# Designing a minibinder against the PH domain of oxysterol-binding protein 2

The target is the PH domain of human oxysterol-binding protein 2: LDSFEGWLLKWTNYLKGYQRRWFVLGNGLLSYYRNQGEMAHTCRGTINLSTAHIDTEDSCGILLTSGARSYHLKASSEVDRQQWITALELAKA

The starting minibinder is: MKTLAERFDALEVENQRMADRMRRELKKVREQLRRRGRARLVFVKSGVRFVITARANGRVRIDAEELSTGEREELVFNSIDAVLANLED

Co-folded model of the target and the binder:
């Protein structure tokens, strides 16, 4: 009912490294934006959770794999990581 | 222990420093292209080796290797300006 949202670090590439993105979970989709203000216009990407596999890496890392794409995310703490994992698994089910 | 805000600030500074270094290297690439019709530069920053190659048609390839793991990434752009736009995106 309530959407789950917040900041996560997302790996982009070796030029830009990890970048902070605002993530929004809803309707089986995980969308991300440069910030909350961008939500009214254009998201930077969308991940369909129905086809995603969710793993952990390191103490704060989340690995999402969907098709040929992998998304490396980092939460602000291990507690925050676990909250995200729980939300993602529920949204997937 | 570092706060969440301090961790994000430190990351942003490091990312800005990488972008600044890449901008300086791309100026050298632009000069080599002008002078010789092609360019190749190698530099290391933050444990990553970058090889920038550019051809007369303006296409730029950047190969990155993380030295501690050997993990590699290839990035291809249609122009130097496309690389610069990507850094700001």
């Amino acid at each position: 009912l309530d959407s789950f949202e917040g900041w996560l670090l997302k790996w982009t590439n070796y030029l830009k490294g990890y970048q902070r993105r605002w993530f929004v979970l809803g309707n089986g989709l995980l969308s991300y934006y440069r910030n909350q203000g961008e939500m009214a216009h254009t998201c930077r990407g969308t991940i369909n959770l129905s086809t995603a596999h969710i793993d952990t890496e390191d103490s704060c890392g989340i690995l999402l794999t969907s098709g040929a794409r992998s998304y490396h995310l980092k939460a602000s703490s291990e507690v925050d990581r676990q909250q995200w994992i729980t939300a993602l698994e529920l949204a997937k089910a | 222990m570092k706060t969440l805000a301090e961790r994000f600030d430190a990351l942003e500074v490091e990312n800005q420093r990488m972008a600044d270094r890449m901008r300086r290297e791309l100026k050298k690439v632009r000069e080599q292209l002008r002078r010789r019709g092609r360019a190749r530069l190698v530099f290391v920053k933050s444990g990553v080796r970058f090889v920038i190659t550019a051809r007369a048609n303006g296409r730029v390839r950047i190969d990155a290797e993380e030295l501690s793991t050997g993990e590699r990434e290839e990035l291809v752009f249609n122009s130097i300006d496309a690389v610069l736009a990507n850094l700001e995106d």

Every structure and binding outcome described here comes from computation, and none has been measured.

## The two helices and the third strand

The first round makes the change L4P+N86H to the binder, and the predicted outcome is an improvement in binding. Proline at position 4, near the start of the first helix, touches target S76 just as leucine does. In the second helix, H86 retains the backbone hydrogen bond that asparagine makes to target K16, and also rests against that lysine and hydrogen-bonds to target N13. A ring that is both flat and polar plausibly suits this loop, although the two mutations are not tested apart. Both enter the working design.

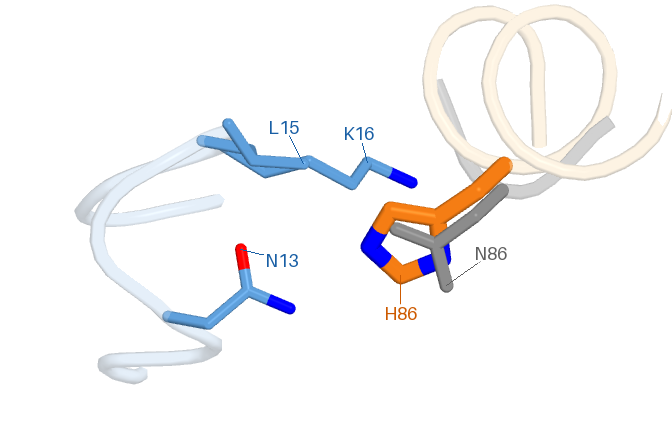
N86H beside target N13, L15 and K16, with the old side chain in gray, the new one in orange and target residues in blue. In every panel, a dashed line is a polar contact in that particular model; a bond that most other predictions lack is treated as absent in the text.

Carrying I62R+A64L, the binder is predicted to fall far below the working design. On the third strand, I62 normally meets target L15 and A64 lies against target Y14. The variant has no reliably placed complex, so its contacts cannot be read. A charged arginine seems a poor partner for leucine, and extra bulk at 64 may add to the difficulty. The pair is dropped.

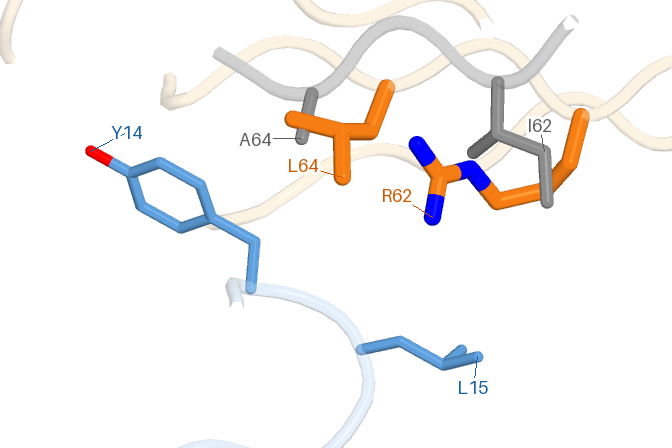
I62R+A64L near target Y14 and L15.

Computed against the working design, L87Q+D89W is strongly negative for binding. L87, in the second helix, only grazes target L15 and K16, while the terminal D89 forms salt bridges with target R34 and R44 and a backbone hydrogen bond to K16. In the variant, Q87 hydrogen-bonds to R34, and W89 leans on R44 and makes a backbone bond to target K10. The pose shifts, and binder F50, I62 and F77 all lose target L15. The new contacts apparently cannot replace the charge pairing and the hydrophobic enclosure, and neither mutation is kept.

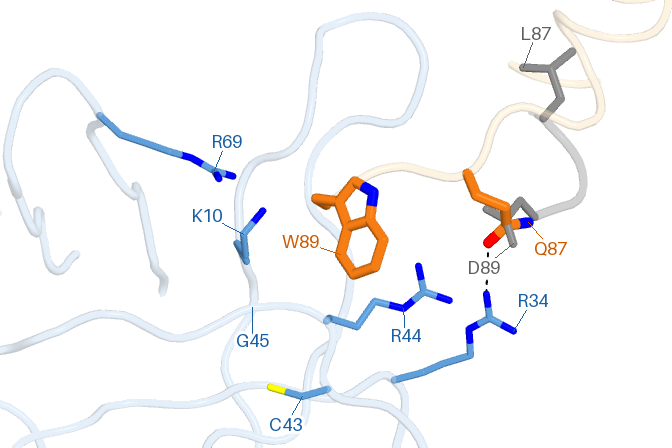
L87Q+D89W, with the old binder laid onto the new pose, near target K10, R34 and R44.

## The first helix and the edge of the sheet

The N15S+A19M mutations enhance predicted affinity. Serine preserves the hydrogen bond from this first-helix position to the backbone of target Y18, and also fits against G17 and Y18, perhaps because it is shorter. Where A19 has no lasting contact, methionine reaches target K16, whose long hydrocarbon stem can accept a nonpolar partner. Contacts rearrange along the helix: binder A5 takes over from R7 in bonding to the backbone of target S76, and binder F8 and L11 gain target K74. Both mutations are carried forward.

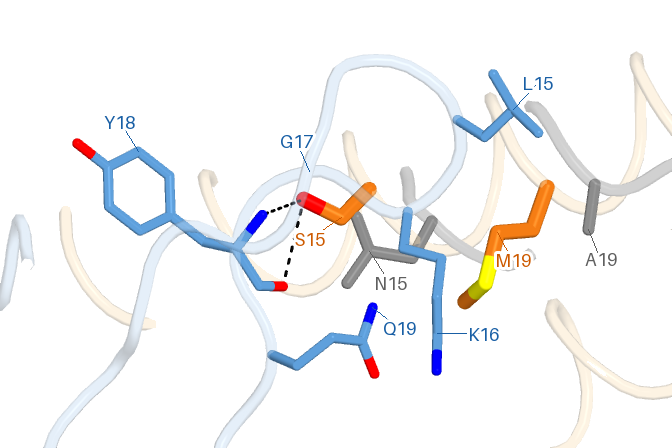
N15S+A19M alongside target K16, G17 and Y18.

The next round introduces R7E+E71K, with no appreciable change in predicted binding. R7, on the first helix, by now only brushes target S59, and glutamate finds no steady partner. On the fourth strand, E71 lies against target Y14 and hydrogen-bonds to it, whereas lysine scarcely reaches it. Binder E66 picks up a hydrogen bond to Y14, which may compensate. The working design stays as it is.

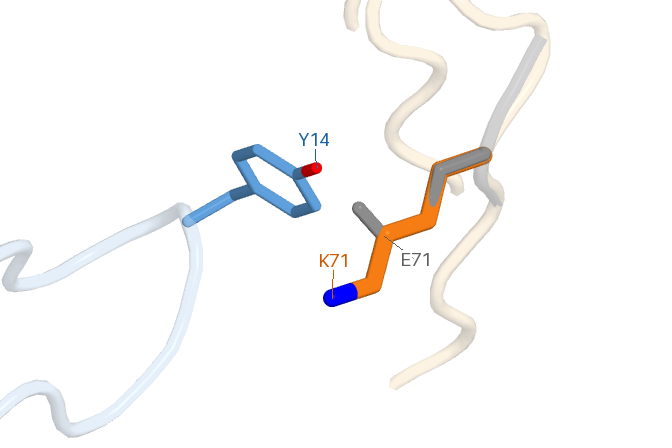
E71K next to target Y14.

With E71K+N78D, the binder roughly matches the working design in predicted binding. Loop position 78 has no consistent target contact as either asparagine or aspartate. K71 again gives up the hydrogen bond to target Y14 and binder E66 again supplies one, suggesting that either acid can serve the tyrosine. The variant is not adopted.

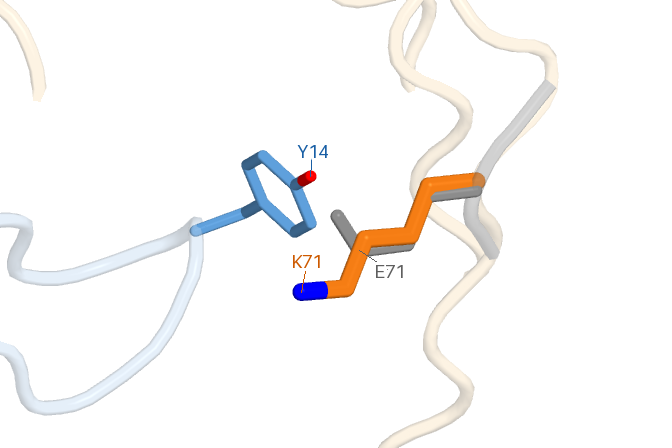
E71K and target Y14.

The computed comparison for P4A+E71D is essentially flat. Binder P4 now rests on target C60, while alanine makes only glancing contact with C60, S76 and S77. D71 keeps the hydrogen bond to target Y14 but loses the close packing of the longer glutamate. These peripheral contacts seem to count for little, and the working design is unchanged.

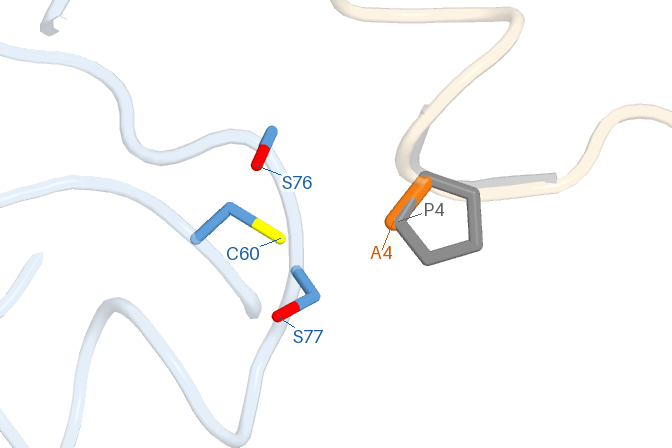
P4A near target C60, S76 and S77.

## The surfaces facing target Y14 and Y18

The L11Y+V48W mutations sharply reduce predicted affinity. On the first helix, Y11 meets the same target residues as leucine, namely L9, Y18 and K74. On the second strand, W48 meets target Y14 as valine does. The larger rings thus find no new partners, while binder F8 loses target K74 and binder S15 loses its packing against G17 and Y18. Other contacts form, including a bond from S15 to the backbone of target K16, but the added bulk may unsettle the helix. The pair is discarded.

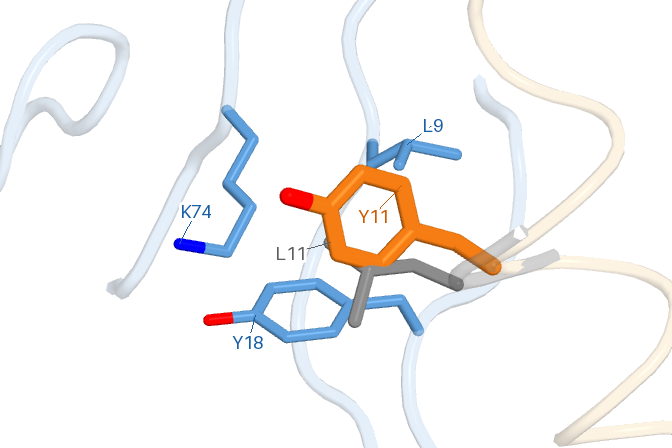
L11Y among target L9, Y18 and K74.

Changing the binder by A5I+F50V leaves predicted binding about the same. I5 only skims target S76, without the backbone hydrogen bond of alanine, and V50, on the second strand, gives up the phenylalanine's contact with target Y14. New contacts, including binder E12 with target L9 and binder M18 with target L15, may offset these losses. Neither mutation is retained.

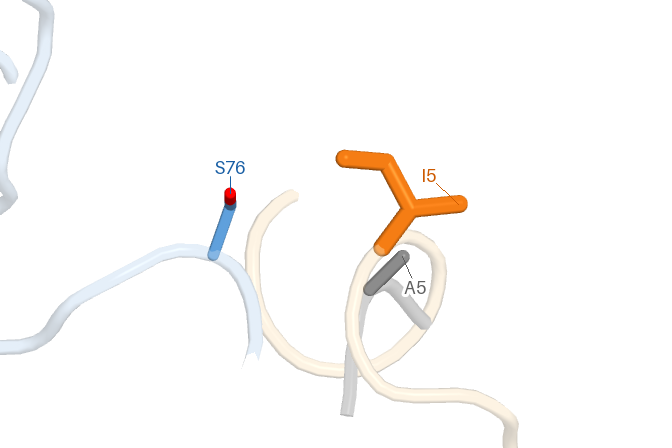
A5I beside target S76.

Bearing L11F+A64L, the binder is expected to underperform the working design. F11 keeps the leucine's partners, target L9, Y18 and K74, and L64 extends the alanine's reach from target Y14 to L15. However, binder F50 loses Y14 and, as with tyrosine at 11, binder F8 loses K74 and S15 no longer sits closely against Y18. The recurrence suggests that an aromatic ring at 11 disturbs its neighbours, though it is never tested alone. Because L64 permits a defined complex here, arginine becomes the likelier culprit in I62R+A64L. The working design keeps L11 and A64.

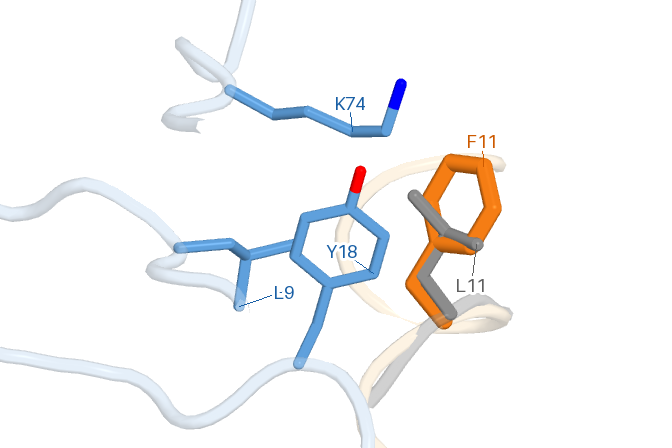
L11F among target L9, Y18 and K74.

For A5H+E66V, the computed outcome is about level. Histidine, like isoleucine, makes only faint contact with target S76 and loses the backbone hydrogen bond of A5. On the third strand, valine lies against target Y14 just as glutamate does, so the charge at 66 appears dispensable while binder E71 is present. The variant is set aside.

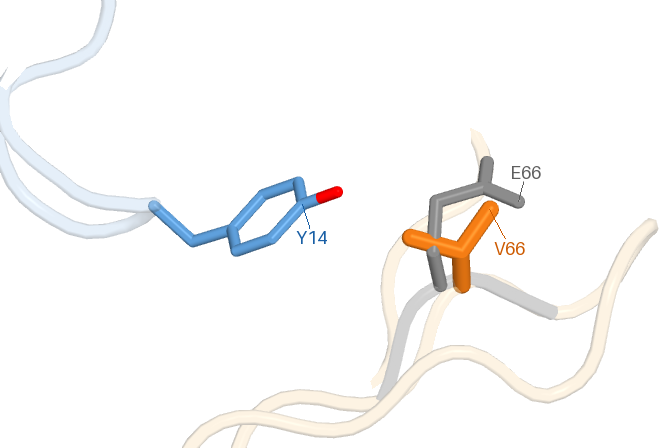
E66V next to target Y14.

## The first helix against the target's strands

The E12P+F50M mutations raise predicted affinity. P12 gives up the glutamate's salt bridge to target R20 and settles against target L9, while binder F8 gains target W7 and R20. Proline usually strains a helix, but its compact nonpolar ring may suit this patch. Meanwhile M50 touches both target Y14 and L15, where phenylalanine reaches only Y14, perhaps because a flexible chain follows the loop more closely. The benefit cannot be assigned to either mutation alone, and both join the working design.

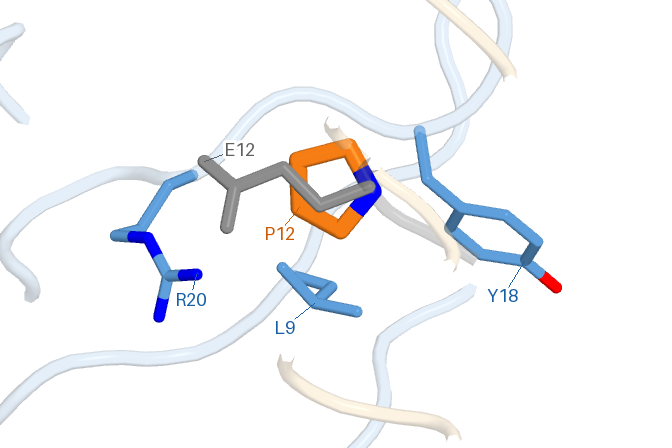
E12P near target L9, Y18 and R20.

The binder next receives F8M+F77L, and the predicted outcome is a steep decline. F8 spans target W7, L8, L9, R20, A75 and S76, and F77, on the fourth strand, covers target L15. No dependable pose emerges for the variant. Both replacements are hydrophobic, which suggests that the size or shape of at least one ring matters. Both phenylalanines stay.

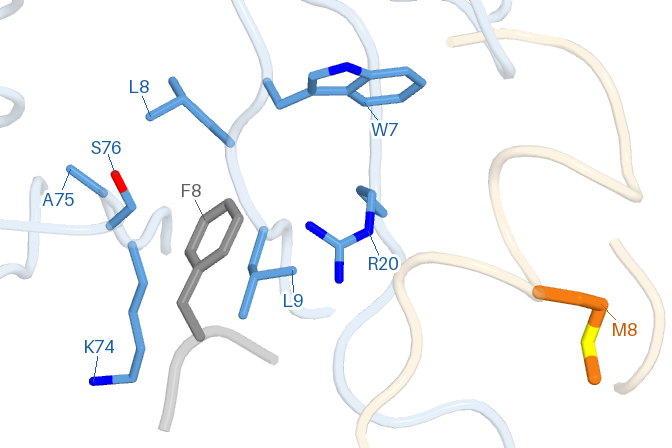
F8M, with the variant laid onto the earlier design's pose, near target W7, L8, L9, R20, A75 and S76.

With P4R+F8T, the binder is modelled to bind less well than the working design. R4 loses the proline's contact with target C60 and finds no other. T8 merely brushes target L9, C60, K74 and A75, and the backbone bond between binder A5 and target S76 disappears. Since alanine is tolerated at 4, losing the phenylalanine's broad coverage is the more likely cause. The pair is rejected.

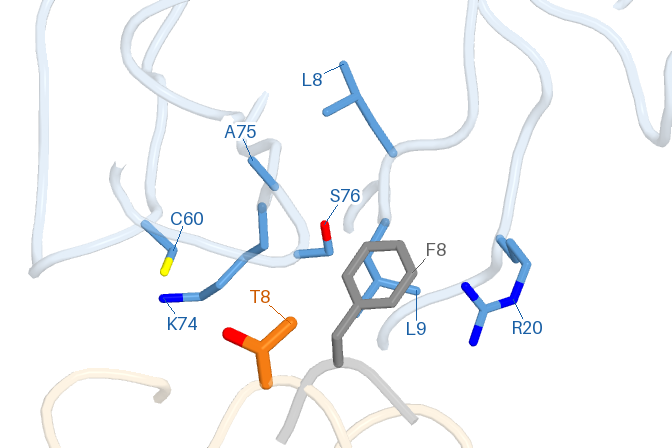
F8T near target L9, C60, K74 and A75.

The computed result for F8Q+M50T is negative for binding. Q8 contacts target C60 and K74 instead of the patch around W7 and L9, and binder A5 again loses its bond to target S76. T50 holds neither target Y14 nor L15. Polar side chains thus withdraw from both nonpolar surfaces, and a salt bridge between binder D89 and target R34 apparently cannot make up for it. The working design stands.

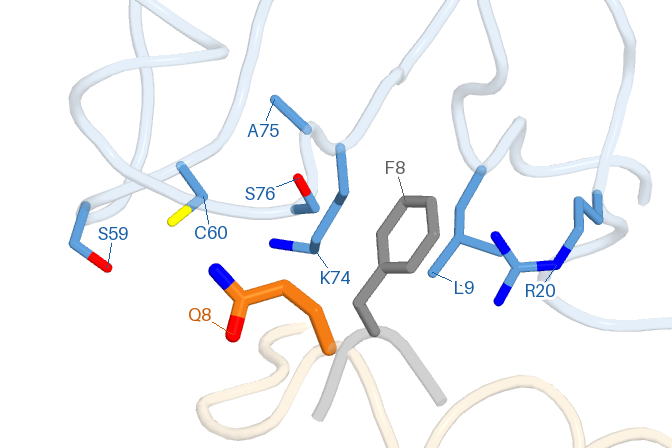
F8Q near target L9, R20, C60 and K74.

The P12E+S15H mutations greatly lower predicted affinity. E12 regains its salt bridge to target R20 but leaves L9. H15 presses against target K16, G17 and Y18, yet lacks the hydrogen bond to the Y18 backbone that serine and asparagine both provide. Glutamate at 12 is present in earlier working designs, so the size of the fall suggests that the bulky histidine contributes. Neither mutation is kept.

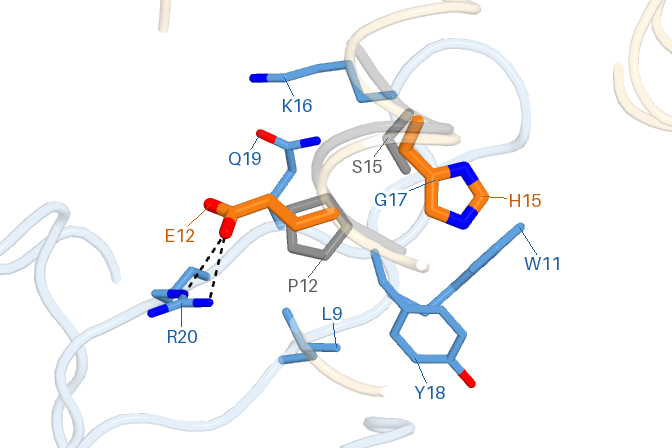
P12E+S15H near target L9, K16, G17, Y18 and R20.

## The fourth strand and the second helix

Introducing L75V+H86E brings a large decline in predicted binding. Binder L75, on the fourth strand, lies against target N13 and L15, while H86 engages target N13 and K16. The variant cannot be placed with confidence, so no new contacts explain the result. Valine may be too short for the loop, and glutamate may fail to reproduce the histidine's fit despite the nearby lysine. The pair is dropped.

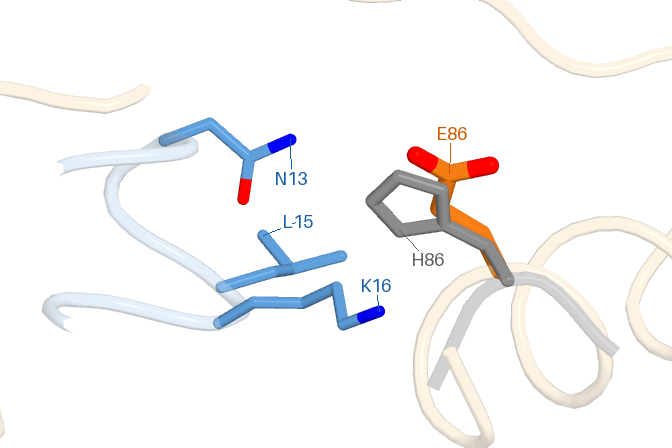
H86E, with the variant laid onto the earlier design's pose, near target N13, L15 and K16.

## What the target wants from a binder

The best design carries L4P+E12P+N15S+A19M+F50M+N86H. It has a confidently modelled interface and is predicted to bind far better than the starting design.

Its sequence is: MKTPAERFDALPVESQRMMDRMRRELKKVREQLRRRGRARLVFVKSGVRMVITARANGRVRIDAEELSTGEREELVFNSIDAVLAHLED

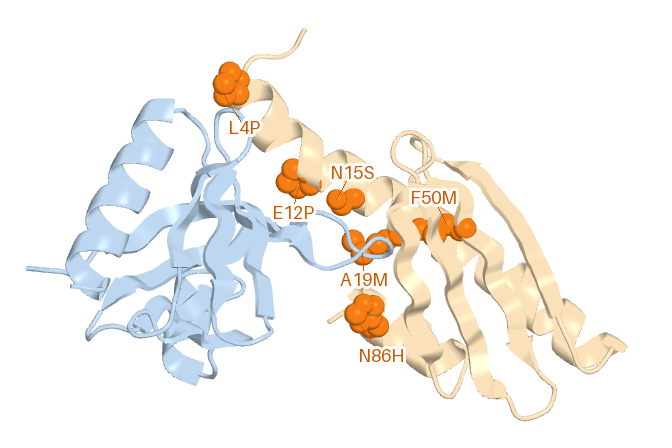
The whole final complex, with the target in pale blue, the binder in pale orange and side chains that differ from the start as orange spheres.

The predictions favor a binder that holds two surfaces, although paired mutations leave each position's share uncertain. Against the target's strands, around W7, L9 and Y18, the first helix does best with a broad aromatic ring at 8, leucine at 11 and compact proline at 12. Position 15 suits a small polar residue that can hydrogen-bond to the backbone of target Y18, and methionine at 19 extends the contact to target K16.

Around the target loop from N13 to K16, the predictions favor a nonpolar cradle for Y14 and L15, built from binder V48, M50, I62, A64, L75, F77 and L87. Polar residues complete its rim: binder E73 bonds to the backbone of target Y14, H86 engages N13 and K16, and the acidic D89 pairs with target R44. Binder positions 5, 7, 66, 71 and 78 tolerate the replacements tried, and position 4 accepts alanine.

The modelled outcomes argue against replacing F8, placing large rings at 11, 15 or 48, putting charged or polar side chains at 62 or 87, shortening L75 or F77, or giving up H86 or D89. Overall they favor side chains that fit without displacing their neighbours, even when a salt bridge is the price.